# An antibody Fv against a Pseudomonadota integrase

The binder covers a largely helical surface of a Pseudomonadota integrase, where exposed aromatic rings and prolines sit among acidic and basic side chains. All effects described here are computed from predicted structures of the interface; neither structures nor outcomes are measured.

Target sequence: MNIEILLKRSVPGAKKTVEDHIARGQRIAEAIQKNFNISEPWQWQAKHLRWMLQGWANKFSLATQKDYWRTARVLASALDHWPDWEPYLRGQWSPHGVGGRPAKLARGRTDKSKD

Starting design: VH: EVQLVESGGGLVQPGGSLRLSCAASGFTFDDNPIHWVRQAPGKGLEWVASIAPEVSYAYYADSVKGRFTISADTSKNTAYLQMNSLRAEDTAVYYCARKAPPPPSTKGVSQEYWGQGTLVTVSS VL: DIQMTQSPSSLSASVGDRVTITCRASQSIGYNLAWYQQKPGKAPKLLIYSASNLGSGVPSRFSGSRSGTDFTLTISSLQPEDFATYYCQQRYSYPLTFGQGTKVEIK

Here is the predicted structure of the unmutated complex.
């Protein structure tokens, strides 16, 4: 599955906006392929998009980082992952600022016993 | 083969507690969340809670916040739902569900797995 | 919270009929909507994800579409195994709300 096919049915908005997401999405896919050797978007995990935002895109202006966050959102939505991955993708580029958590116990209570 | 099995349901009095388990086999926990969805007898589906095990983010329906706690043990591939201060309206079949990463043989088509459900009855 | 209003609540149909079920979101959710089929005593089964993509092993007589905040599940030619209850679910943001369900019964 390529980025253009993935996004054309899954991104609302004007034609120009969709084309911009496709172009950034292709650059994201290339970066992930080079760093993780993953060639298909359906193989992505949240950590790959997080690496893209925190590492690969860190060299760009904040305005460009925000554009890549918006593209990461539409990619995750198209992959049926957005609400699951959103907390992992927060940072200075996200619209509600940094460090927010969506729910109590986000840190994991896997080994805690309750009595 | 991917499988989810719920356990821990049963009869409990109002105000009581139960701990549900969702044991996974055939895949390793990753960024994909485990969801708990319940269905009261003769009623529709209601999302209850979700957890992303690897980064430990958790989400709750308003109807259960403060009473239920979702957790996961990645070493055991098991998610848990600790249910405290149970009420009659919590009576339901509880399902766990998970979207699995598609195996290469499916060429990217998503798969979603559900357990068989476990019945929780809260009655005086 | 995003409300999902599903209609009709029930319908009667014959084998071979074209069946449509609708679900309206209380706000924009893009394409982040799933359709489930549930038979009595069974767990729900994913039919459609991302508004229009068929789930694994789902027959092509099932299809989904979107117009703004209105979503439609269509069964082009109803089969005996399609008599079930159908639910939509938005997957745009937590809480992941379901529609109330549509029971499809034999006429």
């Amino acid at each position: 599955m390529n980025i253009e096919i993935l996004l054309k049915r899954s991104v609302p908005g004007a034609k120009k906006t969709v084309e911009d997401h496709i172009a950034r999405g292709q650059r994201i896919a290339e970066a992930i392929q080079k760093n993780f050797n993953i060639s298909e978007p359906w193989q992505w995990q949240a950590k790959h998009l997080r690496w893209m935002l925190q590492g690969w895109a860190n060299k760009f202006s904040l305005a460009t980082q925000k554009d890549y966050w918006r593209t990461a959102r539409v990619l995750a939505s198209a992959l049926d992952h957005w609400p699951d991955w959103e907390p992992y993708l927060r940072g200075q580029w996200s619209p509600h600022g940094v460090g927010g958590r969506p729910a109590k116990l986000a840190r994991g209570r896997t080994d805690k016993s309750k009595d | 083969e991917v499988q989810l099995v719920e356990s821990g349901g049963g009869l409990v009095q109002p105000g009581g507690s139960l701990r549900l388990s969702c044991a996974a086999s055939g895949f390793t926990f990753d960024d994909n969340p485990i969801h708990w969805v319940r269905q009261a007898p003769g009623k529709g589906l209601e999302w209850v809670a979700s957890i992303a095990p690897e980064v430990s983010y958790a989400y709750y329906a308003d109807s259960v916040k403060g009473r239920f706690t979702i957790s996961a043990d990645t070493s055991k591939n098991t998610a848990y739902l600790q249910m405290n201060s149970l009420r009659a309206e919590d009576t339901a079949v509880y399902y766990c569900a998970r979207k699995a990463p598609p195996p290469p043989s499916t060429k990217g088509v998503s798969q979603e797995y559900w357990g068989q459900g476990t019945l929780v009855t809260v009655s005086s | 919270d995003i409300q999902m209003t599903q209609s009709p609540s029930s319908l009667s149909a014959s084998v071979g009929d074209r069946v449509t079920i609708t679900c309206r979101a209380s706000q924009s959710i893009g394409y982040n909507l799933a359709w489930y089929q549930q038979k009595p005593g069974k767990a729900p089964k994913l039919l459609i994800y991302s508004a229009s993509n068929l789930g694994s092993g789902v027959p092509s007589r099932f299809s989904g579409s979107r117009s703004g905040t209105d979503f439609t599940l269509t069964i082009s030619s109803l089969q005996p195994e399609d008599f079930a209850t159908y639910y939509c679910q938005q997957r745009y943001s937590y809480p992941l709300t379901f529609g109330q369900g549509t029971k499809v019964e034999i006429k």

Binder residues carry H: or L: for the heavy or light chain and are numbered sequentially along each chain. Target residues have no prefix.

In the starting design, which is the first lead, CDR-H1 and CDR-H2 lie over D84, P87 and Y88, and CDR-H3 reaches W42. H:K99 and L:R91 form salt bridges with D80, while the light chain also covers R9, S10 and P83.

## Round 1: N to T at position H:32, S to R at position L:52

Predicted binding is essentially unchanged. In CDR-L2, L:S52 hydrogen-bonds to R9. The arginine packs against R9 and bonds to its backbone, but brings two positive charges together, which may cancel the benefit. In CDR-H1, position H:32 only trades a faint contact with H81 for faint ones with D84 and Y88.

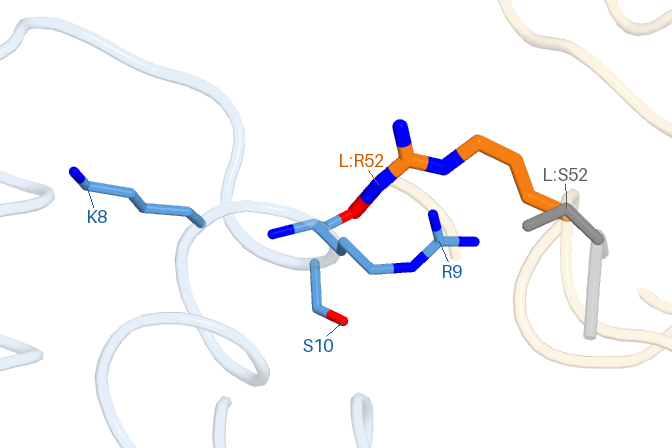
S to R at position L:52 beside K8, R9 and S10, with the old side chain gray, the new one orange and target residues blue. The close-ups each come from a single predicted structure, whose polar contacts are dashed; the discussion ignores those that don't recur across predictions.

## Round 2: S to R at position L:50, R to K at position L:91

The pair is predicted to be neutral. L:S50 in CDR-L2 grazes A78 and D80, whereas arginine rests on both and hydrogen-bonds to the S77 backbone. In CDR-L3, the shorter lysine gives up the salt bridge that L:R91 makes with D80. Gain and loss may offset each other.

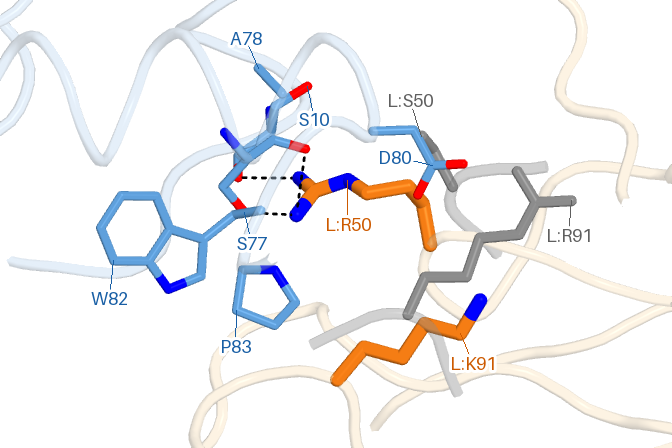
S to R at position L:50 and R to K at position L:91, with S77, A78 and D80.

## Round 3: P to R at position H:33, P to D at position H:104, Y to D at position L:31

The modelled interaction stays about as strong. Arginine at H:33 keeps the proline's contact with D84 and adds a salt bridge. Aspartate at L:31, however, cannot reproduce the tyrosine's packing against R9 and S10, and H:104 loses its light contact with W42. The pose shifts, and the new charge pair brings no net gain.

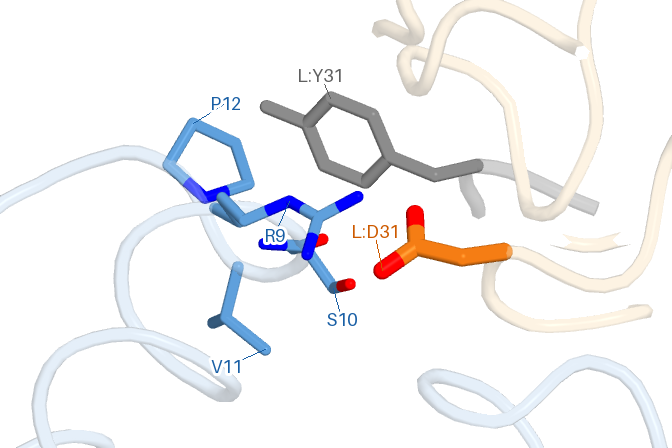
Y to D at position L:31 beside R9, S10, V11 and P12.

## Round 4: N to T at position L:32, Y to H at position L:92

The predicted effect is negative. Threonine in CDR-L1 sits more closely on S77 than the asparagine does. Histidine in CDR-L3 replaces loose contacts at W82 and P83 with a hydrogen bond to R73 and a backbone bond to W82. These look like gains, so the contacts leave the decline unexplained.

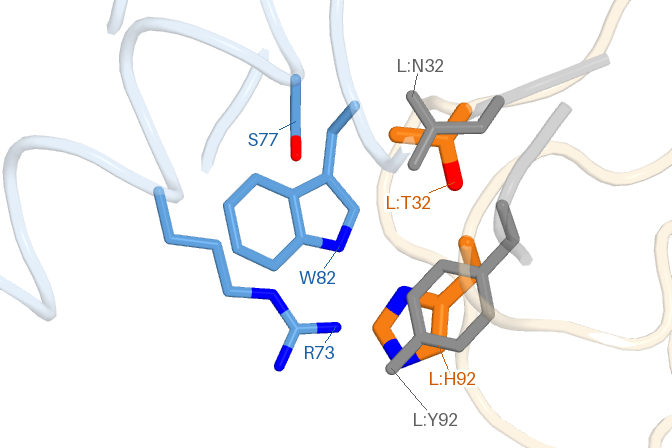
N to T at position L:32 and Y to H at position L:92, with R73, S77 and W82.

## Round 5: Y to E at position H:57, Y to S at position L:92, S to N at position L:93

Predicted binding holds level. H:Y57 in CDR-H2 lies against P87, R101 and P102; glutamate keeps P87 and forms a salt bridge with R90. L:S92 gains a backbone bond to W82, while L:N93 loses a faint touch on P83. As the pose shifts, H:K99 releases D80, so one salt bridge is effectively traded for another.

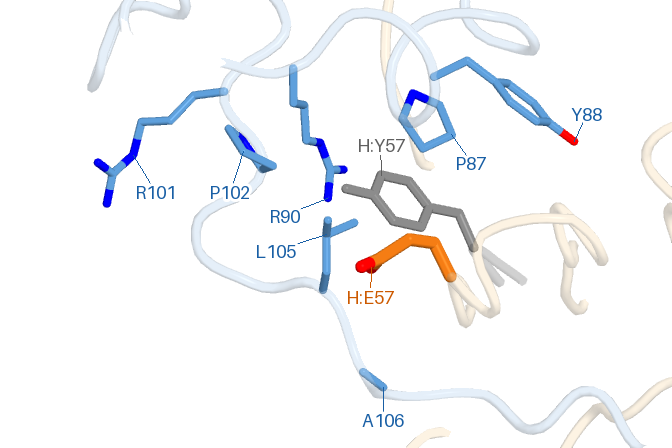
Y to E at position H:57 among P87, R90, R101 and P102.

## Round 6: D to K at position H:30, Y to H at position H:57

The modelled interface neither improves nor deteriorates. H:30 goes from no steady contact to a backbone bond with Y88. Histidine at H:57 keeps P87 and exchanges R101 and P102 for packing and a hydrogen bond at R90. Possibly offsetting this, H:D31 loses its bonds to the A46 and K47 backbone in the shifted pose.

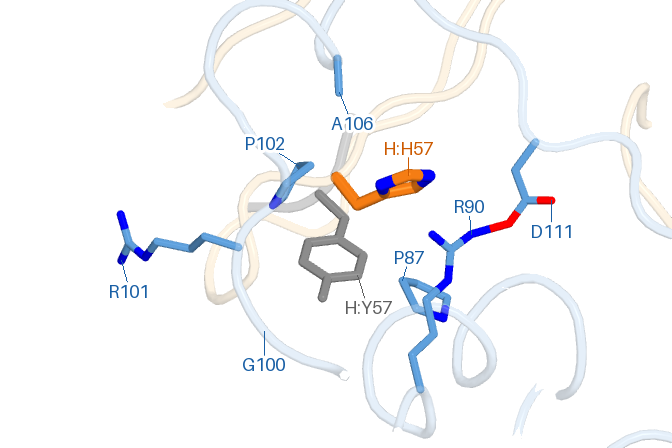
Y to H at position H:57 near P87, R90, R101 and P102.

## Round 7: D to Y at position H:30, N to Q at position L:32, R to Y at position L:91

This combination is predicted to be strongly deleterious, and the model cannot place the binder reliably. In the current lead, H:D30 has no stable partner, L:N32 brushes S77 and L:R91 pairs with D80. Tyrosine cannot form that salt bridge, but round 2 loses it without net harm. Crowding by the new side chains is possible, though no contacts are available to confirm it.

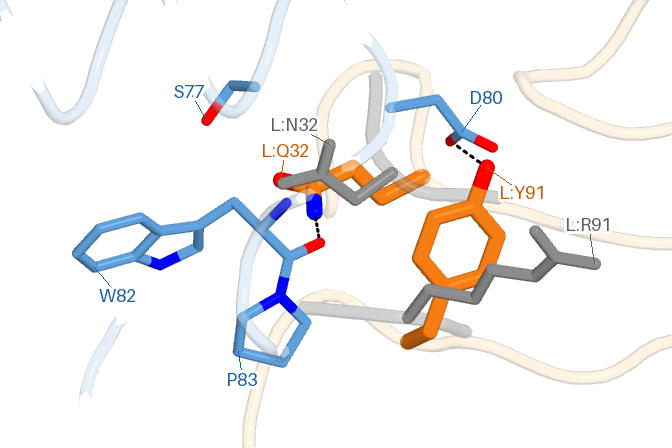
N to Q at position L:32 and R to Y at position L:91, with S77, D80, W82 and P83.

## Round 8: V to P at position H:109, S to T at position L:50

The modelled interaction gets stronger, and this design becomes the current lead. H:V109 in CDR-H3 has no steady contact, but proline packs against W42. Threonine's extra methyl group at L:50 accompanies closer packing on A78 and D80. The pose adjusts, with H:P102 forming a backbone bond to Q43 and H:K107 reaching E40. Proline stacks well on aromatic rings and may also stiffen the loop, although either mutation could contribute.

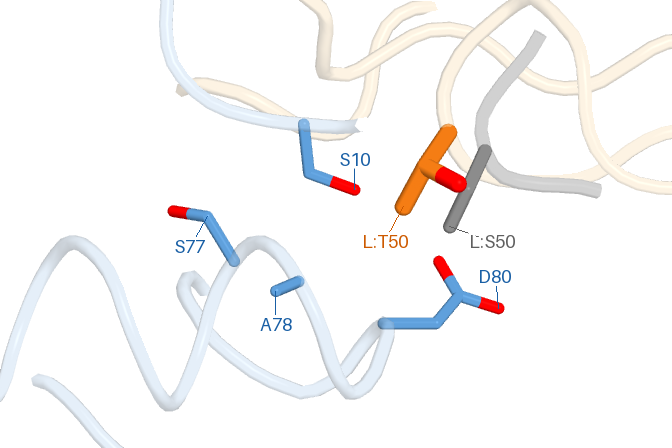
S to T at position L:50 beside S77, A78 and D80.

## Round 9: T to E at position H:106, P to E at position H:109, Y to W at position L:92

Predicted binding is reduced. The larger ring at L:92 turns light contacts with R73 and W82 into packing, but neither glutamate finds a partner. H:106 leaves E40 and Q43, H:109 leaves W42, and the H:P102 bond to Q43 disappears. Negative charge plausibly suits neither the tryptophan face nor the acidic E40.

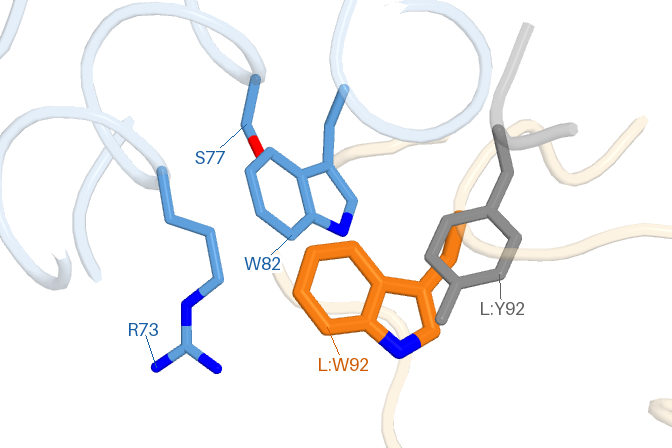
Y to W at position L:92 with R73, S77 and W82.

## Round 10: Y to H at position H:57, Y to N at position H:59

The predicted effect is neutral. Histidine at H:57 again holds P87, this time swapping R101 for a hydrogen bond to D111. Asparagine at H:59 drops only marginal contacts with P87 and L105. Neither CDR-H2 tyrosine appears essential in this lead.

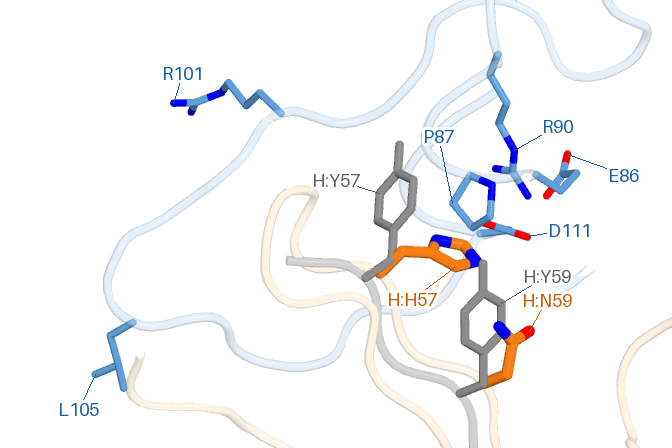
Y to H at position H:57 and Y to N at position H:59, near P87, R101, L105 and D111.

## Round 11: P to V at position H:109, Y to K at position L:31

The modelled interface deteriorates. Restoring valine at H:109 removes its W42 contact, and the H:P102 bond to Q43 goes too, as in round 9. Lysine at L:31 trades the tyrosine's spread across S10, V11 and P12 for contacts with R9 and S10, including a bond to the R9 backbone. The repeated losses suggest that H:P109 organizes CDR-H3, though the lysine may share responsibility.

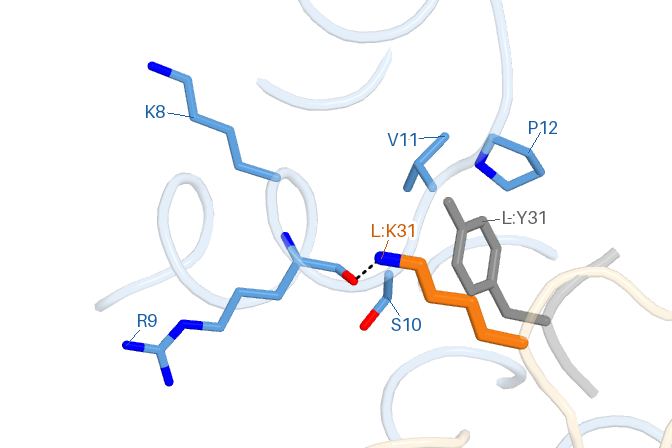
Y to K at position L:31 beside R9, S10, V11 and P12.

## Round 12: E to G at position H:54, Y to K at position H:57, K to P at position H:107

These mutations are predicted to be beneficial, and all carry forward into the current lead. H:E54 has no steady partner, whereas glycine makes a backbone bond to Y88, as does H:D31 in the shifted pose. Glycine's flexibility may let CDR-H2 settle closer. The other changes look unhelpful locally: H:K57 keeps P87 but leaves R101 and approaches the positive R90, and H:P107 gives up E40. Their separate effects remain unknown.

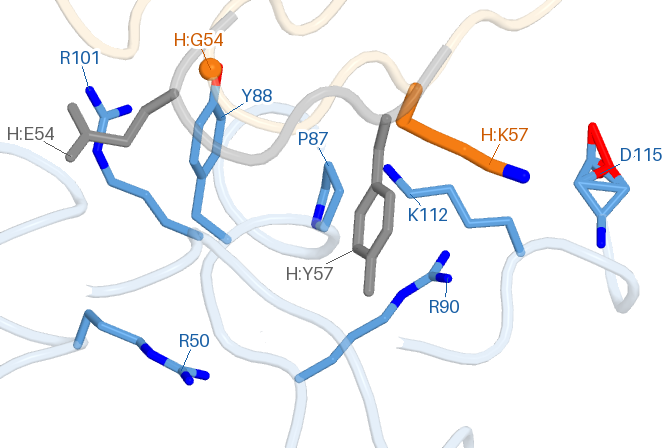
E to G at position H:54 and Y to K at position H:57, with P87, Y88, R90 and R101.

## Round 13: P to L at position H:101, Y to G at position L:92, Y to F at position L:94

There is no clear change in predicted binding. Leucine at H:101 packs against Q43 and Q45, where proline only skims W42 and Q43, but neighbouring H:P102 loses W42. Glycine at L:92 replaces slight contacts with a backbone bond to W82. L:F94 covers P83 as the tyrosine does, suggesting that the hydroxyl is dispensable.

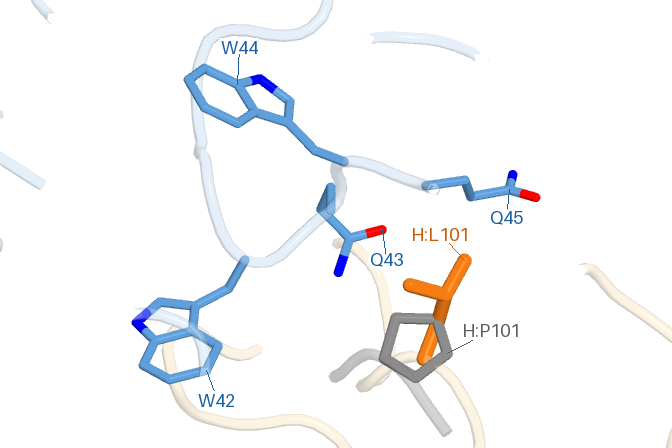
P to L at position H:101 beside W42, Q43 and Q45.

## Round 14: S to T at position H:110, S to A at position L:93, L to P at position L:96

Predicted binding is improved, making this design the current lead. H:S110 in CDR-H3 hydrogen-bonds to H81. Threonine keeps that bond, adds one to the L79 backbone and packs against W42 and H81, so its hydroxyl and methyl both seem useful. In CDR-L3, L:93 stays at the fringe of P83, and L:P96 gives up the leucine's contact with it. Threonine is the likeliest contributor, but is not tested alone.

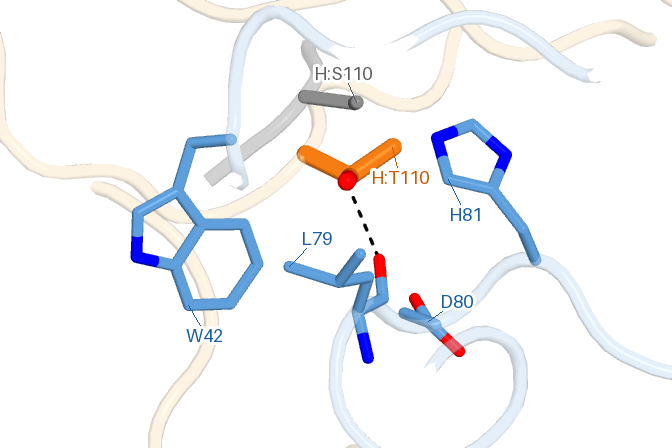
S to T at position H:110 among W42, L79, D80 and H81.

## Round 15: G to R at position H:54, T to S at position H:110, E to D at position H:112

The modelled interaction gets much weaker. Serine at H:110 retains the bond to H81 but loses the threonine's packing and L79 bond. Arginine at H:54 presses on Y88, which the glycine now only grazes, and the pose shifts: H:P33 and H:A52 leave Y88, and H:H35 loses its bond to D84. Shortening H:112 removes a like-charge approach to D80, without rescuing the design. Both the lost methyl and the added bulk plausibly matter.

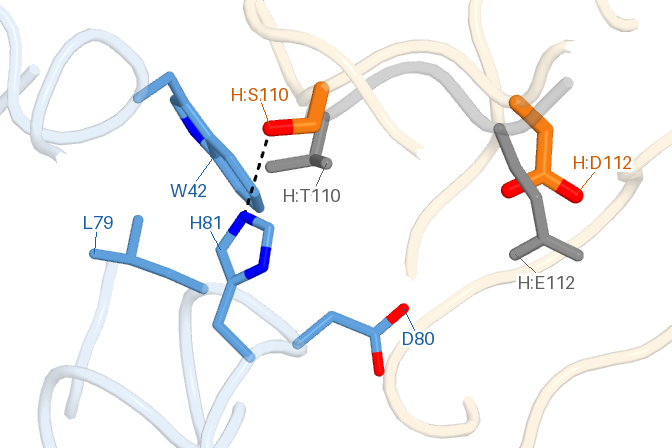
T to S at position H:110 and E to D at position H:112, with W42, L79, D80 and H81.

## Round 16: S to Q at position H:56, Y to L at position L:31, Y to W at position L:49

The set is predicted to be deleterious. At framework position L:49, tryptophan still lies against W42 and D80 but loses the tyrosine's hydrogen bond to R9. Leucine at L:31 contacts R9 and S10, leaving V11 and P12. H:56 merely moves a faint contact from P102 to A103. The pose shifts, and the lost tyrosine contacts are a reasonable explanation for the decline.

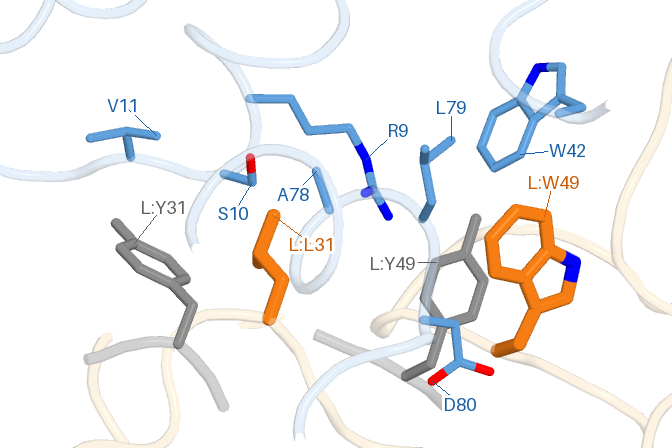
Y to L at position L:31 and Y to W at position L:49, with R9, S10, V11, W42 and D80.

## The resulting design

The best design is the lead from round 14, which accumulates the mutations of rounds 8, 12 and 14. Its predicted binding is far stronger than that of the start, and its interface is modelled with confidence.

Final sequence: VH: EVQLVESGGGLVQPGGSLRLSCAASGFTFDDNPIHWVRQAPGKGLEWVASIAPGVSKAYYADSVKGRFTISADTSKNTAYLQMNSLRAEDTAVYYCARKAPPPPSTPGPTQEYWGQGTLVTVSS VL: DIQMTQSPSSLSASVGDRVTITCRASQSIGYNLAWYQQKPGKAPKLLIYTASNLGSGVPSRFSGSRSGTDFTLTISSLQPEDFATYYCQQRYAYPPTFGQGTKVEIK

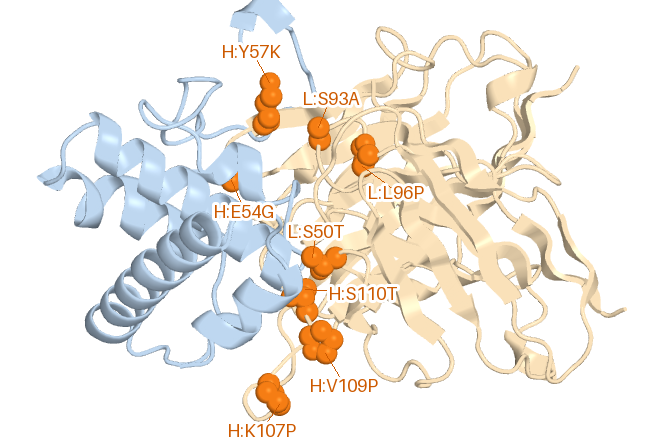
The whole final complex, with the target pale blue, the binder pale orange and side chains that differ from the start as orange spheres.

## What this target wants from a binder

The predictions favor compact side chains around W42 and H81: proline at H:109 against the tryptophan, and threonine at H:110 to pack and hydrogen-bond at once. Near Y88 they favor glycine at H:54, with H:P33, H:A52 and H:V55 covering the ring. D80 is met by the positive H:K99 and L:R91, and P83 by an aromatic ring at L:94. Along R9 to P12, the favored design has tyrosines at L:31 and L:49 and threonine at L:50. Position H:57 accepts varied side chains that keep contact with P87.

Designs fare worse in the predictions when they replace H:P109, combine bulk at H:54 with serine at H:110, or alter L:N32, although each finding involves other simultaneous mutations. An added salt bridge or hydrogen bond often brings no predicted gain, particularly when existing contacts are lost in exchange.